Mutations in an antibody Fv designed against ATP synthase subunit delta

The target is ATP synthase subunit delta from Flavobacterium: MSGTRATIRYAKAFLDLAISAGNEPEVYKDMALISSTINSNEELSSFIQNPTISVSLKQSALTEVFASATGLTKSLFRLLFENKRFEILADIVSQYVLMSDENNGFQVVTVTTAIAMDAVLEAKVSDKIKEFSDKKITIVNTIDPAIIGGFILRIGDKEYNASVANRLQVLKRELSN

The starting Fv, with heavy (HC) and light (LC) chains each numbered sequentially, is: VH: EVQLVESGGGLVKPGGSLKLSCAASGFTFSNFWMSWVRQTPEKRLEWVATINKNGGSTSYPDSVKGRFTISRDNAKNTLYLQMSSLRSEDTAMYYCARGSSLFAYWGQGTLVTVSS VL: DIEMTQSHKFMSTSVGDRVSITCKASQDIEFLVAWYQQKPGQSPKLLLYSMLPFLTGVPDRFTGSGSGTDFTFTISSVNAEDLAVYYCQQADDKPPTFGGGTKVEIK

Computed backbone of the complex, before any changes:
């Protein structure tokens, strides 16, 4: 919970700076690259999360992995080093991308699934989203095993609940009456 | 080099109208959010208006909402502030600024005096 | 609106001294504070945001610190050219609001 609030404040600070300096597209590219690299590399993700690894080593490794990043992006690593908060890096860069997309008029869509989406489920979700919106879409996938299966789609303040948990709850009520 | 040059300030009576202009150069104007910030005679700084890159979104504090309109012409690299129903408390140096919630670059300002 | 308060309107100092300017927010803004310098006859200039220099050209003697509601802008070794009014500004919530300014005078 505290990481979520801190995540938003770090992302806002860096988005504000990027907008002011005029390098928002370059920083966006950096943040998206960091996010995708962490998500696709379990070794890197485990390295960042490991509390026994020094913050100094995390800073130097990340600076080397992302050597072509802008100076502002590298300042994020330095700030996380000083505050000893590298564990929220993935969340910060993801939040930055979402905030930037929202500022540029992209529709942010939250999709809750029981397990990580595969390509088949992504296609089904994308097709369903098209029924609600013609805008360019940024999808945020949240994993909640309690829904059992299917998905819950949230667009703005609208919700479409196609989860297995919801269908079982409806059936349970029908049978009880 | 980023340059912002304001113009259109002057003396106006209460209830009057005035349109400020800001000529921008040294950067790709259409890539930046733009704002107006004013400095009162008491040297207080007050945000007045913000407009996004293409002019599709604007925002104002309650003190000027409904009376002031920010606009831009990206083909002319020019930012505008249309002021109407002016009051004495609108007397200030009006600065054109690059940015939205942070104001990275400022012009030299144009003075607006609202007096009977 | 978030009120930003700079309790000292004036500070007198000498070249080479350390000076610290305080700013207090009326609510928790974490670290989302900006600092501006306005030299005589000039418009304001953004120096720092969230304790980071805005550009690499901001001299190292200018630093920011604090979190929550209490913030400090420090000039580690004052130069004669640092004669200016310094403003804090919060960027946490709309509308963006400024402190009243602190004038640094060089004796």
């Amino acid at each position: 919970m505290s990481g979520t609030r801190a995540t938003i404040r770090y992302a806002k600070a860096f988005l504000d700076l990027a907008i002011s300096a005029g390098n928002e597209p370059e920083v966006y590219k950096d943040m998206a690259l960091i996010s995708s690299t962490i998500n696709s590399n379990e070794e890197l993700s485990s390295f960042i999360q490991n509390p026994t690894i020094s913050v100094s080593l995390k800073q130097s490794a990340l600076t080397e992995v992302f050597a072509s990043a802008t100076g502002l992006t590298k300042s994020l690593f330095r700030l996380l080093f000083e505050n000893k908060r590298f564990e929220i890096l993935a969340d910060i860069v993801s939040q930055y991308v979402l905030m930037s997309d929202e500022n540029n008029g992209f529709q942010v869509v939250t999709v809750t699934t029981a397990i990580a989406m595969d390509a088949v489920l992504e296609a089904k979700v994308s097709d369903k989203i098209k029924e609600f919106s013609d805008k360019k879409i940024t999808i945020v996938n949240t994993i909640d095993p309690a829904i059992i299966g299917g998905f819950i789609l949230r667009i703005g303040d609208k919700e479409y609940n196609a989860s297995v948990a919801n269908r079982l709850q409806v059936l349970k009520r029908e049978l009880s009456n | 080099e980023v340059q912002l040059v304001e113009s259109g300030g002057g003396l106006v009576k209460p209830g009057g109208s005035l349109k400020l202009s800001c000529a921008a150069s040294g950067f790709t104007f259409s890539n930046f959010w733009m704002s107006w910030v004013r400095q009162t005679p008491e040297k207080r700084l007050e945000w007045v208006a913000t407009i996004n890159k293409n002019g599709g979104s604007t925002s104002y504090p309650d003190s000027v909402k409904g009376r002031f309109t920010i606009s831009r012409d990206n083909a002319k690299n020019t930012l505008y502030l249309q002021m109407s129903s002016l009051r004495s408390e609108d007397t200030a140096m009006y600065y054109c600024a690059r940015g939205s919630s942070l104001f990275a670059y400022w012009g030299q300002g144009t003075l607006v005096t609202v007096s009977s | 609106d978030i009120e930003m308060t700079q309790s000292h309107k004036f500070m007198s100092t000498s070249v080479g001294d350390r000076v610290s300017i305080t700013c207090k927010a009326s609510q928790d803004i974490e670290f989302l504070v900006a600092w501006y310098q306005q030299k005589p006859g000039q418009s304001p200039k953004l120096l720092l945001y969230s304790m980071l220099p805005f550009l690499t050209g901001v001299p190292d003697r200018f630093t920011g610190s604090g979190s929550g509601t209490d913030f400090t802008f420090t000039i580690s070794s004052v130069n004669a050219e640092d004669l200016a009014v310094y403003y804090c500004q919060q960027a946490d919530d709309k509308p963006p609001t400024f402190g009243g300014g602190t004038k640094v005078e060089i004796k």

All structures and binding effects described here are computed predictions, not measurements.

Judged against the starting design, HC L102I + LC Y49W confers greatly diminished predicted binding. HC Leu102 originally rests on target Asp16 and Leu17, while LC framework residue Tyr49 covers both, reaches Ala13 and hydrogen-bonds to Asp16. The candidate has no reliably modelled pose. Losing the tyrosine hydroxyl may contribute, but the two mutations are not separated.

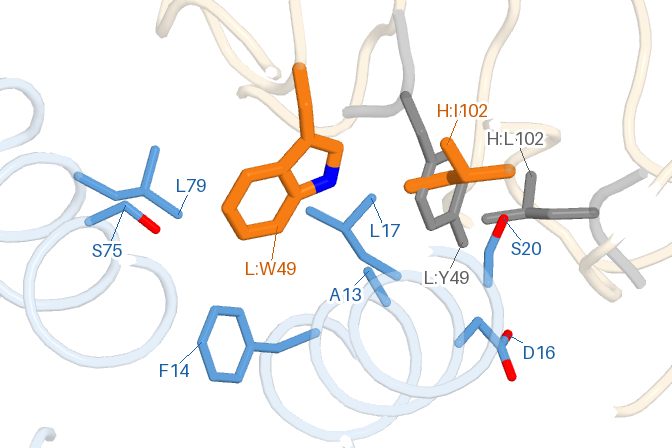
LC Y49W + HC L102I near target Ala13, Asp16 and Leu17, with old side chains gray, new ones orange and target residues blue. Only one of the repeated predictions is pictured each time, with dashes for its possible hydrogen bonds; some don't hold up in repeat predictions, and the text doesn't count them.

Engineered into the starting design, HC N54D + LC E30S tightens predicted binding and becomes the running best. In CDR-L1, serine keeps contact with target Arg9 but gives up the glutamate's salt bridge. HC position 54 makes no steady contact before or after. Elsewhere, HC Ser101 gains a hydrogen bond to target Lys12, which may help.

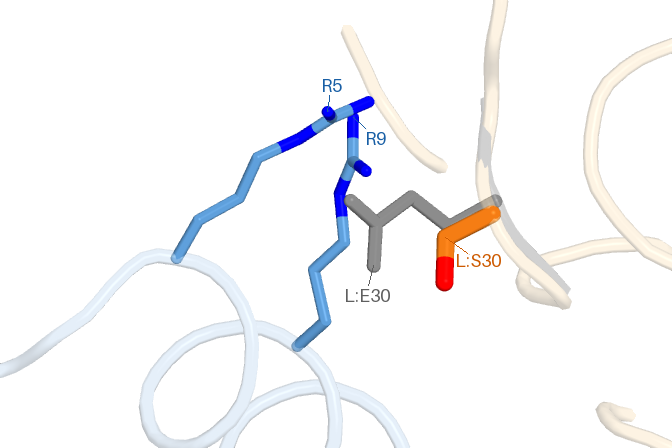
LC E30S beside target Arg5 and Arg9.

LC L32F yields a binder expected to grip the target far less firmly than the running best. Leu32 in CDR-L1 lies against target Arg9 and Ala13, and with phenylalanine no dependable complex emerges. The rigid ring may be too bulky so close to the helix.

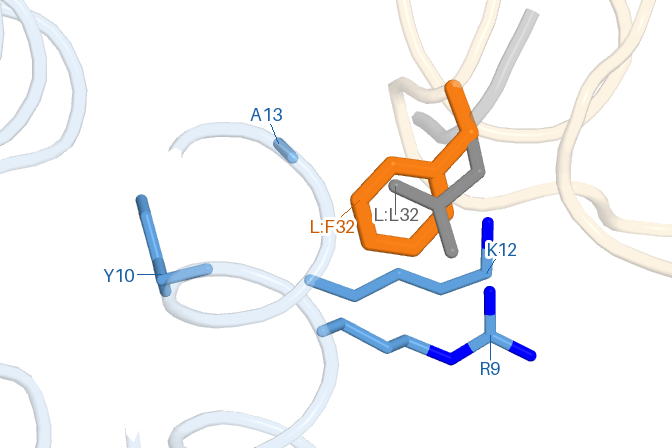
LC L32F beside target Arg9, Lys12 and Ala13.

Judged against the running best, LC L32S confers sharply diminished predicted binding. The Fv again cannot be placed with confidence. Serine is probably too short and polar to replace leucine against target Arg9 and Ala13.

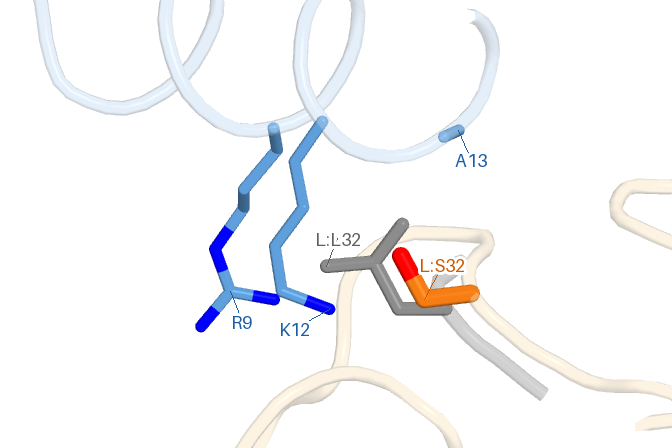
LC L32S with target Arg9, Lys12 and Ala13.

Engineered into the running best, HC F32L + LC L52I loosens modelled binding. Phe32 in CDR-H1 sits on target Gly22, whereas leucine only grazes Ile19 and Gly22. In CDR-L2, Ile52 retains target Phe14 and Leu17 and adds Ser75. HC Lys53 gains a salt bridge to target Glu24, and the HC Leu102 backbone a hydrogen bond to Ser20. Poorer packing at Gly22 may outweigh these gains.

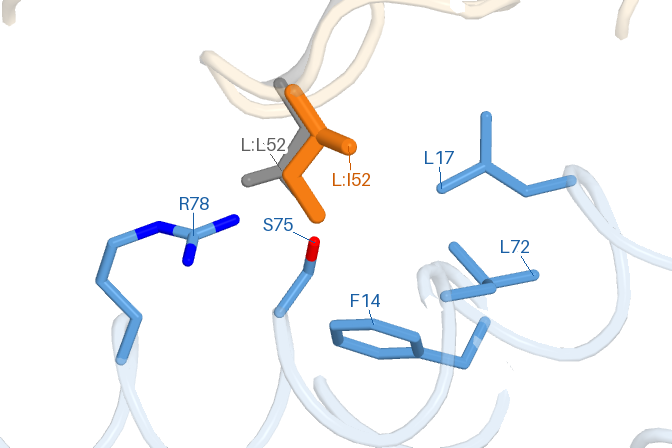
LC L52I near target Phe14, Leu17 and Ser75.

LC F31A + L52G yields a binder predicted to grip far less firmly than the running best. LC Phe31 normally meets target Arg9 and Tyr10, and LC Leu52 meets Phe14 and Leu17. The candidate has no convincing pose, plausibly because both loops lose hydrophobic surface at once.

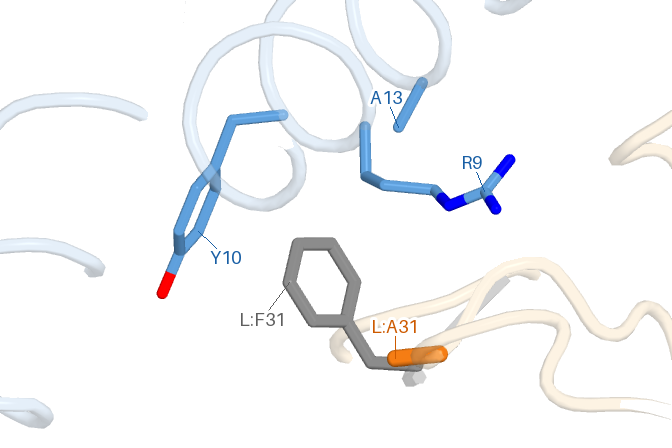
LC F31A near target Arg9, Tyr10 and Ala13.

Judged against the running best, LC Y49S confers diminished computed binding. Serine still touches target Leu17 but loses the packing on Ala13 and Asp16 and the hydrogen bond to Asp16. This suggests that the tyrosine ring both covers the helix and carries its hydroxyl within reach of the carboxylate.

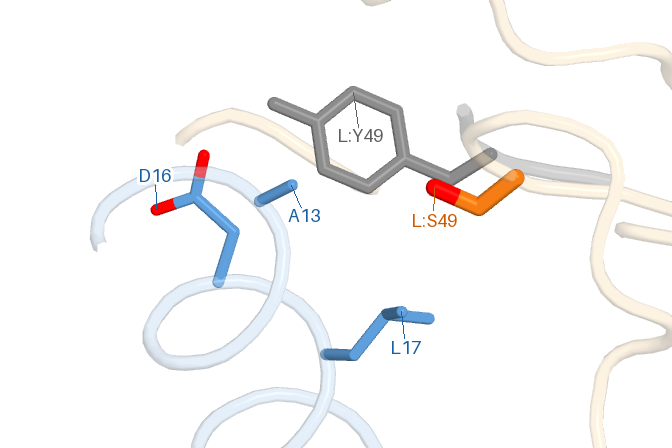
LC Y49S beside target Ala13, Asp16 and Leu17.

Engineered into the running best, the LC S30G mutation tightens predicted binding and is carried forward. Glycine only brushes target Arg9, which serine lay against, but LC Asp28 gains a salt bridge to that arginine. Removing the side chain may give CDR-L1 the room or flexibility to form this pair.

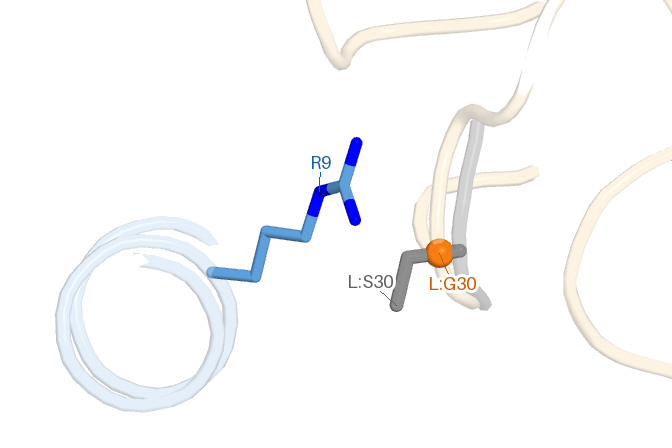
LC S30G beside target Arg9.

HC R98P + LC L32Y yields a binder expected to hold the target far less firmly than the running best, with no trustworthy pose. Proline cannot donate the hydrogen bond that Arg98 in CDR-H3 makes to the backbone of target Ser20. Tyrosine at LC position 32 may also crowd target Arg9 and Ala13, as proposed for phenylalanine.

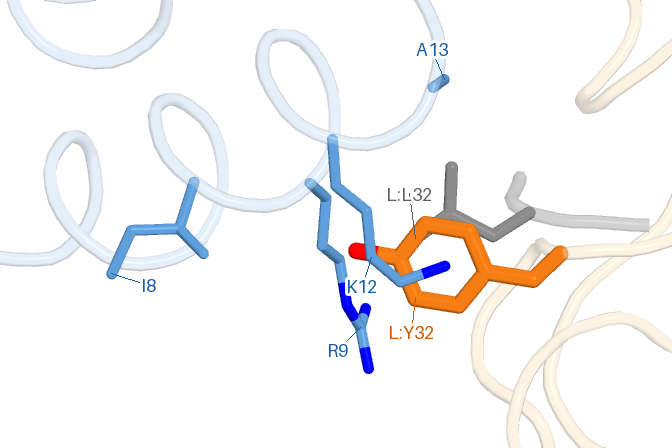
LC L32Y near target Arg9, Lys12 and Ala13.

Judged against the running best, LC L32M + F54P confers essentially no change in predicted binding and is not retained. LC Met32 keeps target Arg9 and Ala13 and adds Lys12, so a flexible aliphatic chain appears to fit. In CDR-L2, Pro54 touches target Leu17 where Phe54 covered Ser20 and Ala21, and LC Asp92 gains a salt bridge to target Arg5. Gains and losses may cancel.

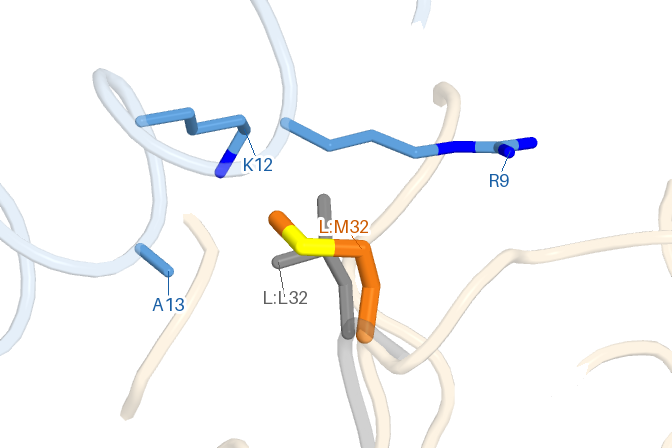
LC L32M beside target Arg9, Lys12 and Ala13.

Engineered into the running best, LC F31L + Y49R greatly loosens modelled binding, leaving the Fv's placement uncertain. The mutations remove the rings that meet target Arg9 and Tyr10 and that span Ala13, Asp16 and Leu17. Arginine could in principle pair with Asp16, but its charge may suit the adjacent nonpolar surface poorly.

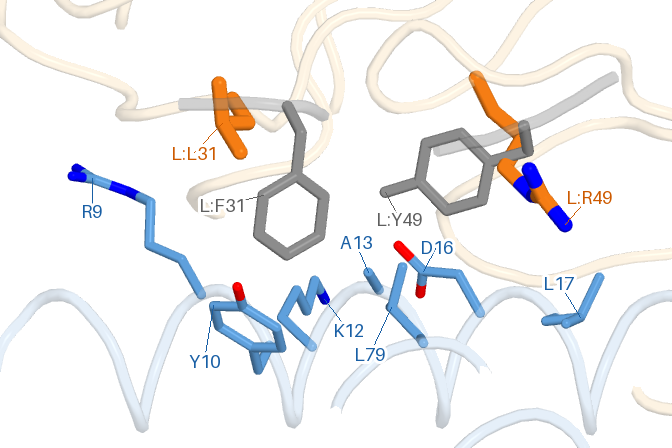
LC F31L + Y49R near target Arg9, Tyr10, Asp16 and Leu17.

LC S50L + F54I yields a binder predicted to grip far less firmly than the running best. In CDR-L2, Ser50 scarcely reaches target Ala13, whereas leucine contacts Ala13, Phe14 and Leu79. LC Ile54 trades target Ser20 and Ala21 for Leu17. Meanwhile, LC Tyr49 loses its packing and hydrogen bond with target Asp16, and LC Phe31 loses Arg9. The added bulk may displace these neighbours.

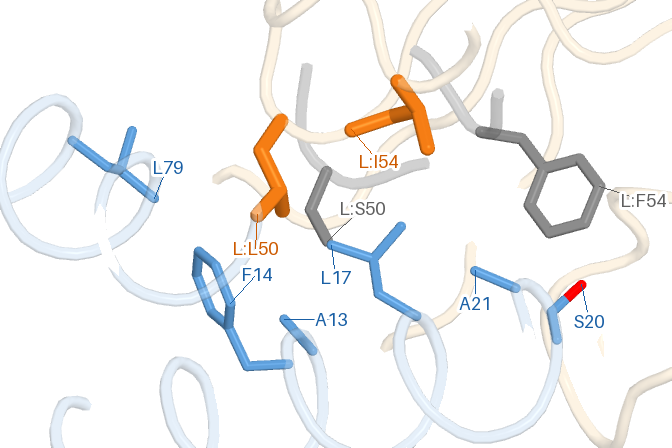
LC S50L + F54I near target Ala13, Phe14, Leu17 and Leu79.

Judged against the running best, LC F31I + M51F confers improved predicted binding, and both mutations are kept. LC Ile31 retains target Tyr10 but loses Arg9. LC Phe51 has no steady contact, where methionine lightly touched target Leu79. These contacts do not explain the improvement.

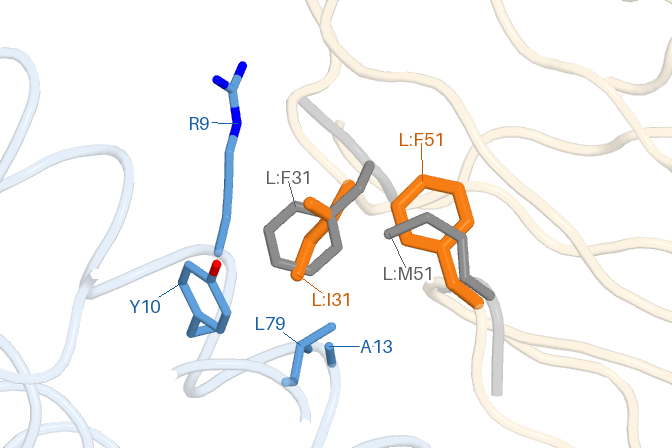
LC F31I + M51F near target Arg9, Tyr10 and Leu79.

Engineered into the running best, HC K53N + S101L loosens computed binding. Lys53 in CDR-H2 hydrogen-bonds to target Asn104, and Ser101 in CDR-H3 to Lys12. Asparagine makes no stable contact, leucine only skims Lys12, and HC Ala104 loses its contact with target Ser20. The missing hydrogen bonds are a likely cause.

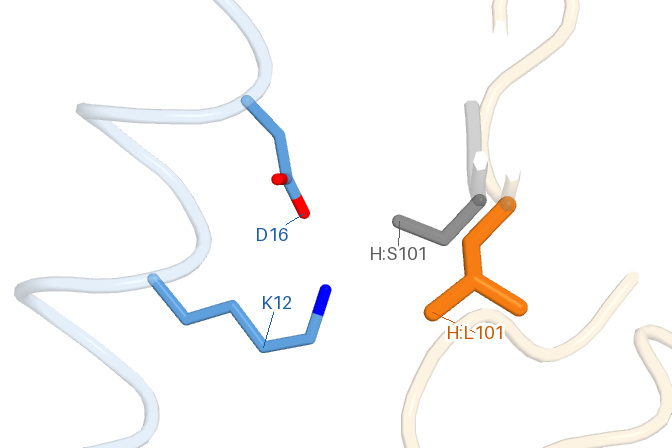
HC S101L beside target Lys12 and Asp16.

HC R98S + LC L52Y yields a binder expected to grip far less firmly than the running best. HC Ser98 preserves the hydrogen bond to the backbone of target Ser20, but LC Tyr52 loses Phe14 and Leu17, keeping only Ser75. New contacts from HC Phe32 to target Ala21, and from HC Trp33 to Ile19 and Asn103, apparently cannot replace that hydrophobic packing.

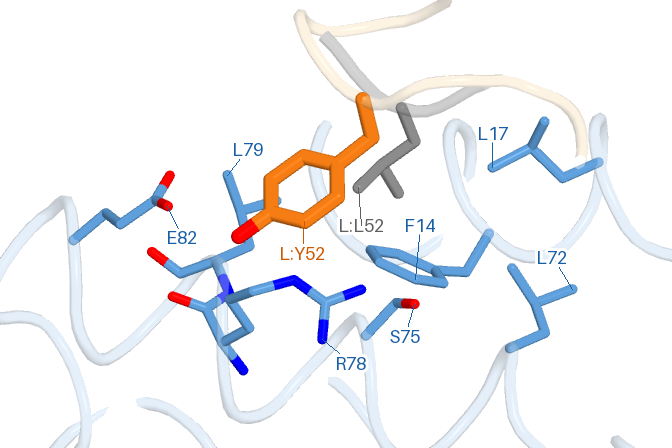
LC L52Y near target Phe14, Leu17 and Ser75.

Judged against the running best, HC L102V + LC G30K confers greatly diminished predicted binding, and no reliable complex is obtained. Valine may be too short to reach target Asp16 as leucine does, and lysine brings a positive charge near target Arg9, which glycine only grazed. Either could be responsible.

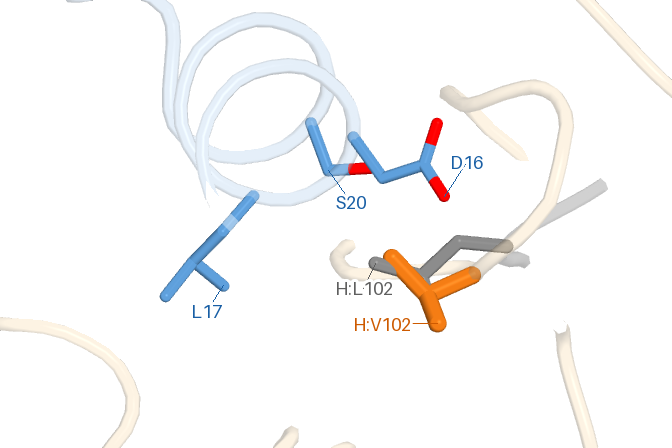
HC L102V near target Asp16, Leu17 and Ser20.

The best design overall carries HC N54D and LC E30G + F31I + M51F. Its interface is confidently modelled, and its predicted binding is far better than that of the start: VH: EVQLVESGGGLVKPGGSLKLSCAASGFTFSNFWMSWVRQTPEKRLEWVATINKDGGSTSYPDSVKGRFTISRDNAKNTLYLQMSSLRSEDTAMYYCARGSSLFAYWGQGTLVTVSS VL: DIEMTQSHKFMSTSVGDRVSITCKASQDIGILVAWYQQKPGQSPKLLLYSFLPFLTGVPDRFTGSGSGTDFTFTISSVNAEDLAVYYCQQADDKPPTFGGGTKVEIK

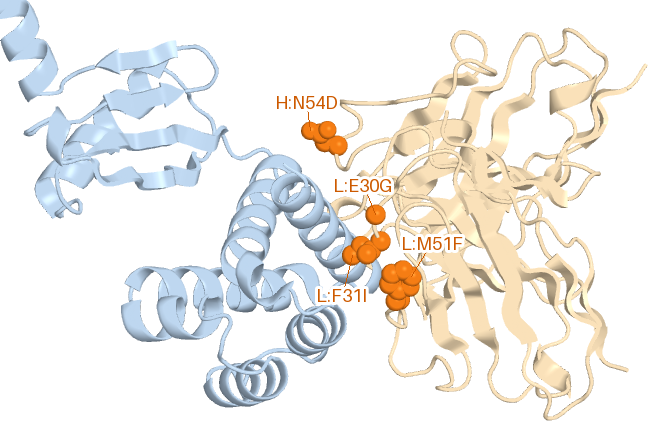
The final complex, with the target pale blue, the binder pale orange and side chains that differ from the start as orange spheres.

The predictions favor a binder that covers the target helix from Arg9 to Ala21, mainly with nonpolar LC side chains. These are isoleucine at position 31 against Tyr10, leucine or perhaps methionine at 32 against Arg9, Lys12 and Ala13, and leucine at 52 against Phe14 and Leu17. LC Tyr49 supplies both a ring for packing and a hydroxyl for target Asp16. LC Phe54 covers target Ser20 and Ala21 but appears more replaceable.

The favored polar contacts surround this patch. Acidic LC Asp28 and Asp92 pair with target Arg9, with glycine preferred at LC position 30. HC Ser101 and the LC Ala91 backbone hydrogen-bond to target Lys12, HC Arg98 to the Ser20 backbone and HC Lys53 to Asn104, while HC Leu102 rests on Asp16.

The predictions disfavor aromatic residues or serine at LC position 32 and replacement of LC Tyr49. Paired mutations give less certain warnings against bulk at LC position 50, glycine or tyrosine at LC 52, lysine at LC 30 and beta-branched residues at HC 102.